Fitting a helical minibinder to an aminoglycoside phosphotransferase domain

How do you cover a long strip of leucines, isoleucine and alanines while accommodating the charged side chains and exposed backbone along its border? That is the problem posed by this site on a bacterial aminoglycoside phosphotransferase domain-containing protein.

Target sequence: MAHYIHSARGIDPIPERAVTFHPHSFCDAAGRLFRWNGQLYRGIRPDWTPFFTGLFHNGVIRRLIDQGLLIETELTSLAIDGYEMVVHHRDVPFPSYPEEWCTAMLKDAALTILKLLTELAQCGLTLKDAHPWNVLFDASKPVYVGGLQMEWL

Starting minibinder: MRRRRRRDEDDEERFEDGMEYFEYIIDLVRDELRDIRRLIRSGSISSKEAKERFFKATKKIHKKHEKYLERFFSED

The binder has 76 residues and lays its second and third helices against the site. Below, residues numbered up to 76 are the binder's, and those from 98 upward are the target's. Each mutant is made from, and compared with, the best design so far, called the template. Every structure and binding verdict is a prediction from a modelled interface, and nothing is measured.

1. What happens with Ile26→Met, at a position in the second helix that rests on the target's Ile113 and Ala130? The change is predicted to be helpful, and the mutant becomes the template. Met26 keeps Ile113 but leaves Ala130. Elsewhere, Phe22 reaches target His131 and His62 reaches Leu111, while Arg30 loses its salt bridge to Asp129. A flexible, unbranched side chain may let the surrounding residues settle more comfortably.

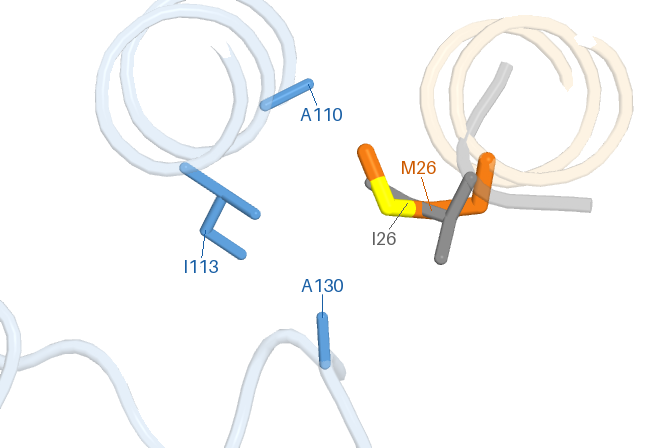
Ile26→Met beside Ala110, Ile113 and Ala130, with the old side chain gray, the new one orange and the target's residues blue. Each close-up shows one of several predicted models, with close polar atoms joined by dashes; the text goes by what most predictions agree on, which may be fewer bonds.

2. Does Glu12→Asn matter, given that this glutamate in the first helix makes no lasting contact with the target? By the model, the mutant is less likely to bind, so Glu12 stays. Asn12 makes no lasting contact either, yet Phe22, Ile61 and His62 lose touch with target His131, Leu114 and Lys115, respectively. No direct interaction explains this, though asparagine's poor fit to helices could unsettle the binder's fold.

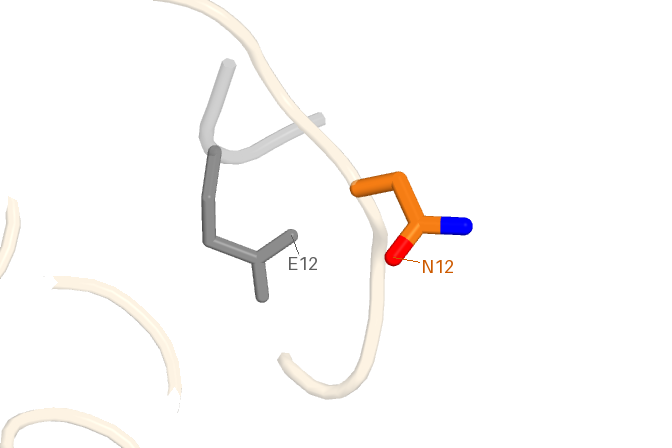
Glu12→Asn, with the old binder laid onto the new pose and no target residue close enough to draw.

3. Thr58, in the third helix, lies against target Leu117 and Thr118 and forms a hydrogen bond with the latter, so how does Thr58→Leu fare? It is predicted to be harmful and is dropped. Leu58 holds only Leu117. Further along, His65 gains contacts with target Lys107 and Leu111, while Lys59 leaves Thr118 and Leu69 leaves Leu111. Leucine may be too bulky here, shifting the helix.

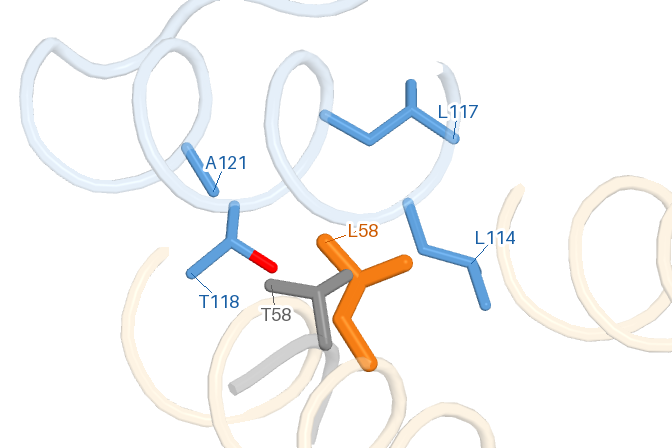
Thr58→Leu among target Leu114, Leu117, Thr118 and Ala121.

4. What would you expect from Phe22→Val, which replaces a ring touching the target's Ala109, Ala110, Ile113, His131 and Pro132? The model makes this mutant more likely to bind, and Val22 joins Met26 in the template. Valine retains Ala110 and Pro132 and picks up Leu106. A compact side chain probably fits better between the target's helix and loop, even though it touches less of them.

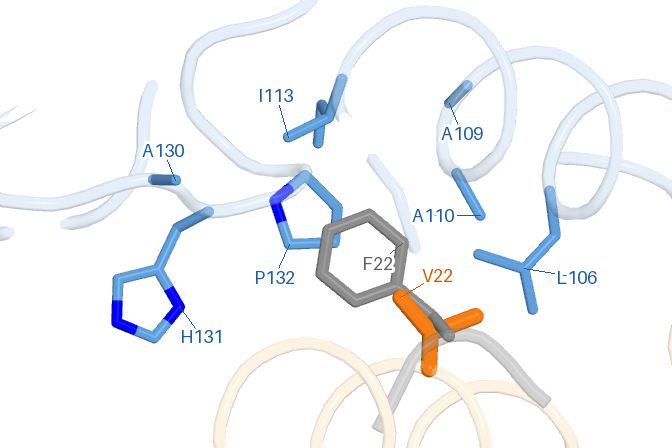
Phe22→Val with target Leu106, Ala109, Ala110, Ile113, His131 and Pro132.

5. How do Lys51→Leu, His62→Asn and Glu70→Ser work together? In the template, Lys51 meets target Gln122 and Gly124, His62 covers Leu114 and Lys115, and Glu70 grazes Lys107. The combination is predicted to be very harmful and is discarded. The model cannot place the mutant with confidence, so there are no reliable new contacts to read, and no single change can be blamed.

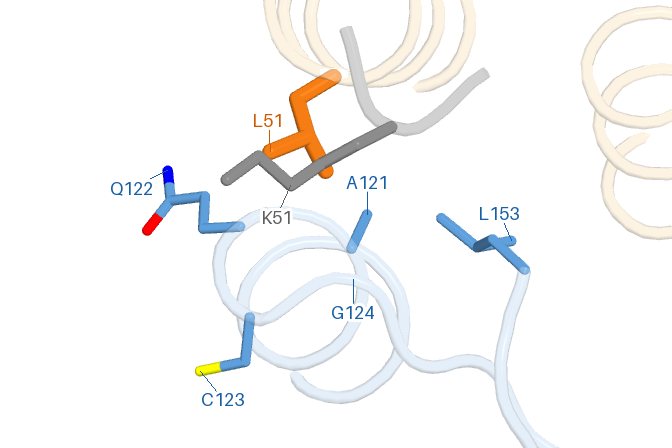
Lys51→Leu near target Ala121, Gln122, Gly124 and Leu153.

6. What about Ala50→Phe, Phe73→His and Glu75→Lys, all in the third helix? Ala50 just brushes target Leu153, Phe73 sits on Thr103, Leu106 and Lys107, and Glu75 has no regular partner on the target. This mutant is far less likely to bind, by the model, and the template stands. Its position on the target is uncertain. Crowding at 50 or a more polar ring at 73 could contribute, but the effects are not separated.

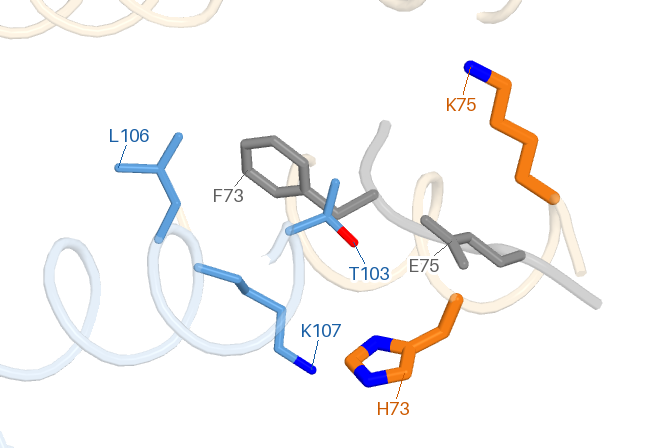
Phe73→His and Glu75→Lys, laid onto the template's pose, with target Thr103, Leu106 and Lys107.

7. Phe55 leans on the target's Thr118, Ala121 and Gln122, while Ala50 and Glu70 only skim Leu153 and Lys107, so what comes of Ala50→Leu, Phe55→Leu and Glu70→Met? Together they are predicted to be very harmful, and none is kept. No dependable bound arrangement emerges. All the new side chains are hydrophobic, which suggests that greasiness alone is not enough for this surface.

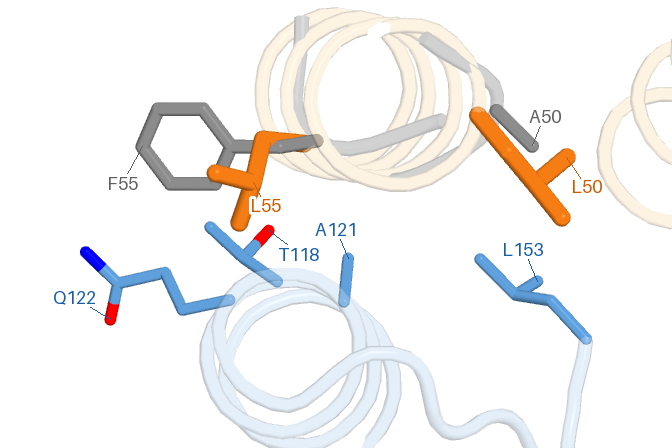
Phe55→Leu and Ala50→Leu, laid onto the template's pose, with target Thr118, Ala121, Gln122 and Leu153.

8. What does His62→Lys do where the histidine lies across target Leu114 and Lys115? It is predicted to be harmless but brings no gain, so His62 remains. Lysine touches the same residues, presumably using its hydrocarbon stem in place of the ring. Thr58 loses both its packing and its hydrogen bond with target Thr118, which suggests that losing this bond does not by itself explain the result for Thr58→Leu.

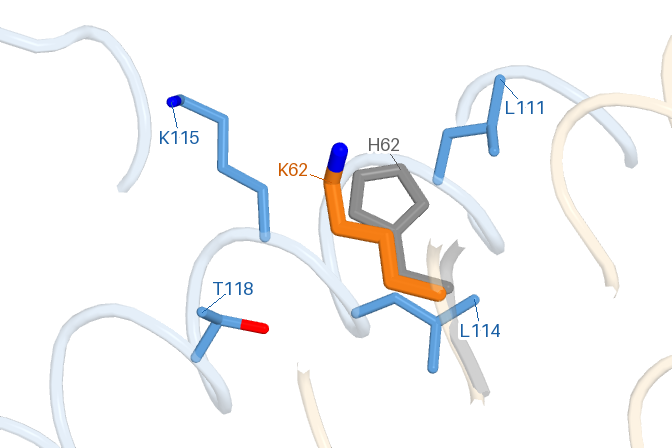
His62→Lys alongside target Leu111, Leu114, Lys115 and Thr118.

9. Leu69 rests against the target's Leu111, so how does the similarly sized replacement Leu69→Gln turn out? Binding becomes far less likely, by the model, and the leucine is retained. The mutant has no trustworthy placement. Since this change comes alone, a reasonable inference is that a polar amide cannot stand in for the nonpolar packing at this end of the third helix.

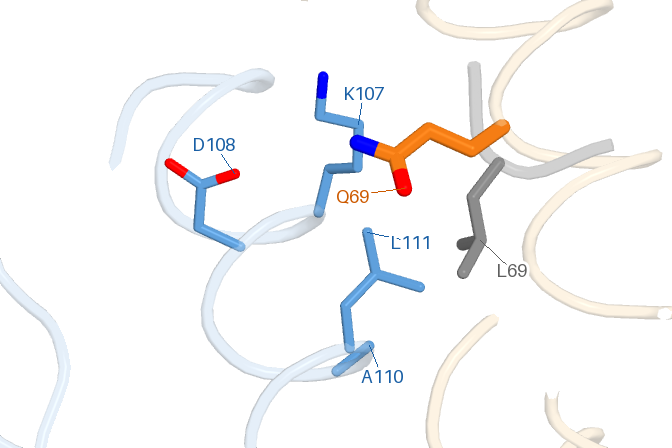
Leu69→Gln, laid onto the template's pose, with target Lys107, Asp108, Ala110 and Leu111.

10. What follows from removing a charge with Glu23→Gln, where the glutamate only brushes target His131? The model finds the mutant about as likely to bind, and the template is unchanged. Gln23 lightly touches His131 and Pro132, while Val22 loses target Leu106 and Arg30 loses its hydrogen bond to the Ala130 backbone. The charge at this edge position seems to matter little.

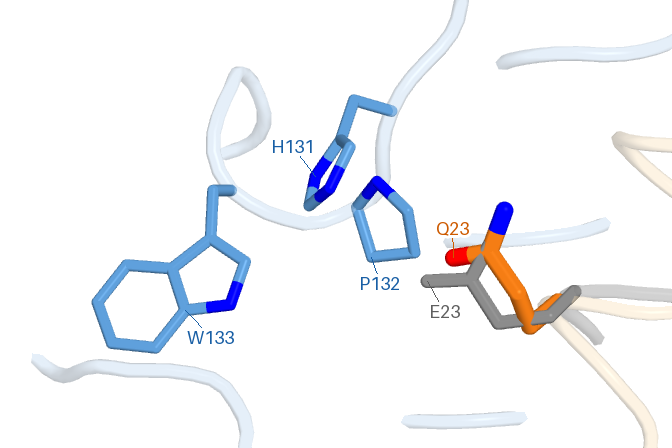
Glu23→Gln next to target His131, Pro132 and Trp133.

11. Where do Val29→Leu, Arg30→His and Phe73→Thr lead? Val29 touches target Leu117, Arg30 bonds to the backbone of Ala130, and Phe73 covers Thr103, Leu106 and Lys107. The set is predicted to be very harmful and is left behind. The model settles on no convincing complex. Losing the large ring at 73 is one plausible cause, although either change in the second helix could share the responsibility.

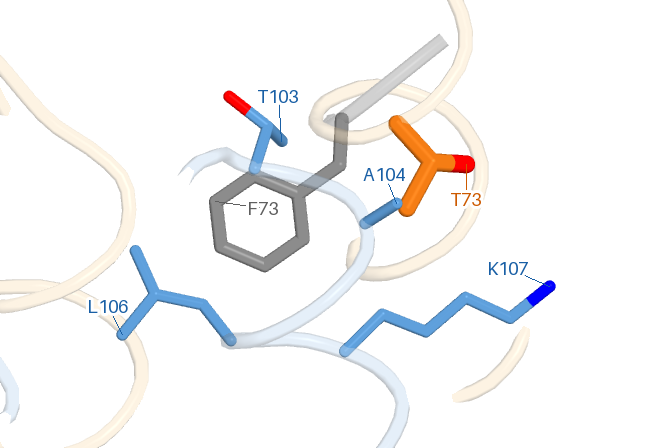
Phe73→Thr facing target Thr103, Ala104, Leu106 and Lys107.

12. With Phe73 lying on target Thr103, Leu106 and the positively charged Lys107, what does Phe73→Glu do alone? By the model, this mutant is far less likely to bind, so Phe73 stays. Glu73 does form a salt bridge with Lys107, but it gives up Thr103 and Leu106. A charge pair, probably exposed to water, appears to be poor compensation for a broad nonpolar surface.

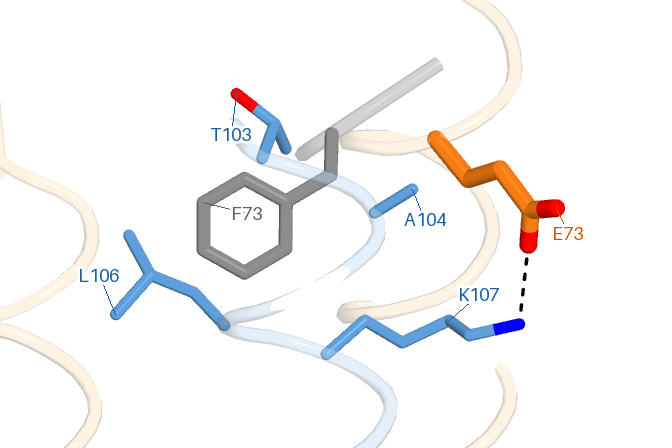
Phe73→Glu facing target Thr103, Ala104, Leu106 and Lys107.

13. How would you judge Met19→Leu, Arg30→Met and Ala50→Gly? Met19 nestles against target Pro98, Leu106 and Pro132, Arg30 bonds to the Ala130 backbone, and Ala50 scarcely reaches Leu153. The combination is predicted to be helpful, and all three changes enter the template. Leu19 adds Glu99 to the old partners, Met30 lies against Leu117, Leu127 and Ala130, and Gly50 makes no lasting contact. Nearby, Val29 moves from target Leu117 to Leu114. Methionine may cover a nonpolar patch that arginine left open, but no change can be credited individually.

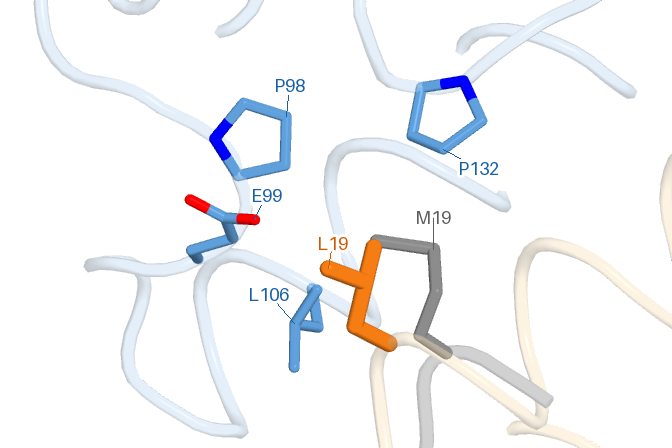
Met19→Leu among target Pro98, Glu99, Leu106 and Pro132.

14. Thr58 now touches target Leu117, Thr118 and Ala121, so what is the effect of Thr58→Pro? It is predicted to be very harmful, and threonine is kept. Pro58 still meets Leu117 and Thr118 but not Ala121, and Arg41 loses its hydrogen bond to the backbone of target Leu153. Proline lacks the backbone hydrogen that a helix needs, so distortion of the third helix is the likely cause.

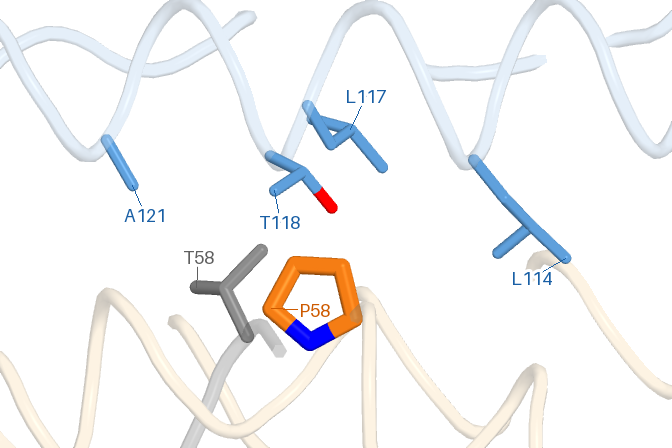
Thr58→Pro among target Leu114, Leu117, Thr118 and Ala121.

15. What results from combining Met26→Phe, Arg37→Met and Phe73→Leu? Met26 contacts target Ala110, Ile113 and Leu114, and Phe73 still covers Thr103, Leu106 and Lys107. Arg37 pairs with Glu151, rests on Leu153 and bonds to the Trp152 backbone. The model makes binding far less likely, and the template holds. The mutant cannot be reliably positioned. Methionine cannot reproduce arginine's polar bonds, but extra bulk at 26 or a smaller residue at 73 could matter as much.

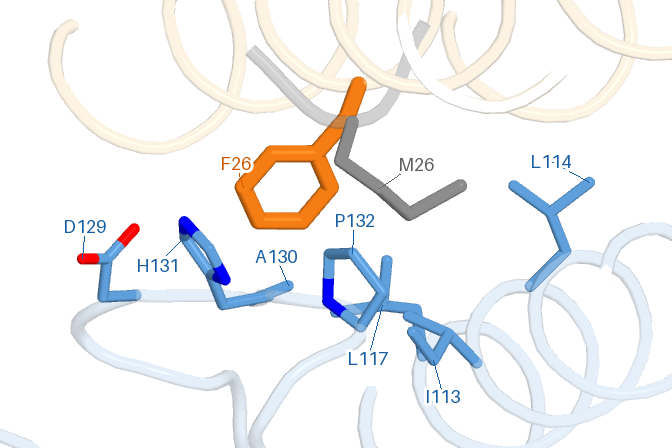
Met26→Phe, laid onto the template's pose, with target Ile113, Leu114, Leu117, Ala130 and Pro132.

16. Does Ile40→Met make a difference at a position in the second helix with no persistent target contact? The change is predicted to be harmless, with no clear benefit, and Ile40 stays. The longer methionine reaches target Leu153, but a contact at the rim may bury too little surface to count.

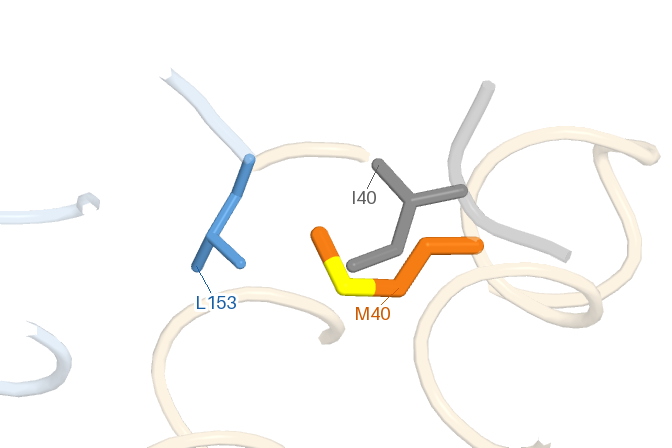
Ile40→Met beside target Leu153.

17. Arg41 donates a hydrogen bond to the backbone of target Leu153, so what happens with Arg41→Lys? Binding is about equally likely, by the model, and the template keeps its arginine. Lys41 has no lasting contact with the target, suggesting that this peripheral bond is dispensable.

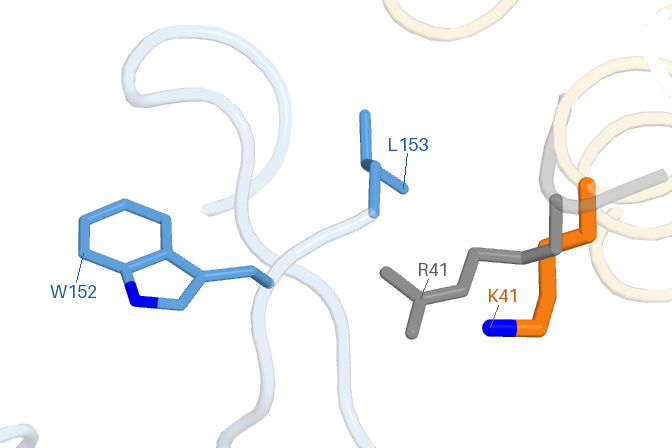
Arg41→Lys near target Trp152 and Leu153.

18. How does the binder respond to Arg37→Asp, Arg41→Asn and Glu70→Arg? In the template, Arg37 and Glu70 form salt bridges with target Glu151 and Lys107, and Arg37 and Arg41 bond to the backbone of Trp152 and Leu153, respectively. These changes are predicted to be very harmful and are not adopted. The bound arrangement is uncertain. Both charge reversals would put like charges together, a plausible explanation, though neither is tested alone.

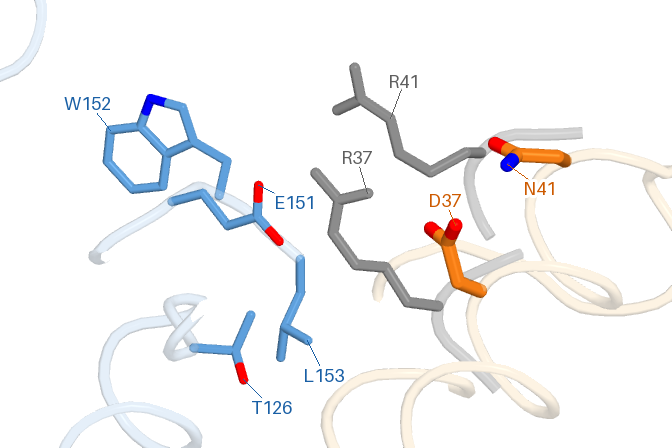
Arg37→Asp and Arg41→Asn with target Thr126, Glu151, Trp152 and Leu153.

The best design overall is mutant 13, which carries Met19→Leu, Phe22→Val, Ile26→Met, Arg30→Met and Ala50→Gly. By the model, it is far more likely to bind than the starting design, and its interface is predicted with confidence.

Final sequence: MRRRRRRDEDDEERFEDGLEYVEYIMDLVMDELRDIRRLIRSGSISSKEGKERFFKATKKIHKKHEKYLERFFSED

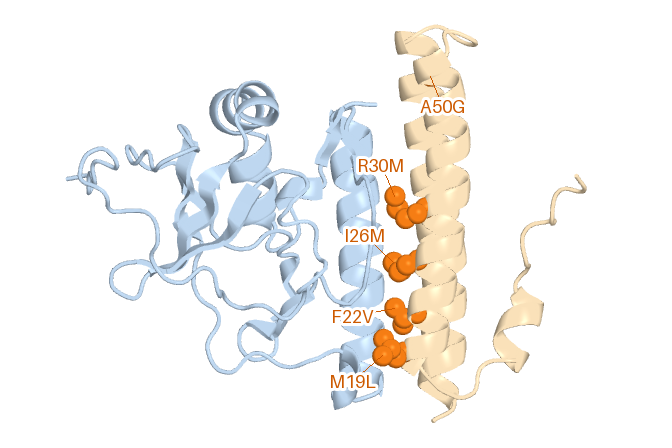
The whole final complex, with the target pale blue, the binder pale orange and the side chains that differ from the start as orange spheres.

What, then, does this target want? Along the binder's second helix, the predictions favor nonpolar side chains that fit without crowding: compact valine at 22 and flexible methionine at 26. Leu19 and Met30 extend that face, although they are supported only as a group with Gly50. Along the third helix, the predictions favor a small residue such as threonine at 58, leucine at 69 against target Leu111, and phenylalanine at 73 over Thr103, Leu106 and Lys107. Phe54 and Phe55 cover the area around target Ala121, but their individual worth is untested.

At the border, the favored design pairs Arg34, Arg37 and Glu70 with target Asp129, Glu151 and Lys107, though no mutant isolates these salt bridges. There is some latitude at 23, 40, 41 and 62, where the single changes tried are predicted to be harmless. The predictions argue against polar replacements at 69 and 73, leucine or proline at 58, and reversing the charges at 37 and 70 along with a change at 41. They also favor care away from the interface, where even asparagine at 12 carries a cost.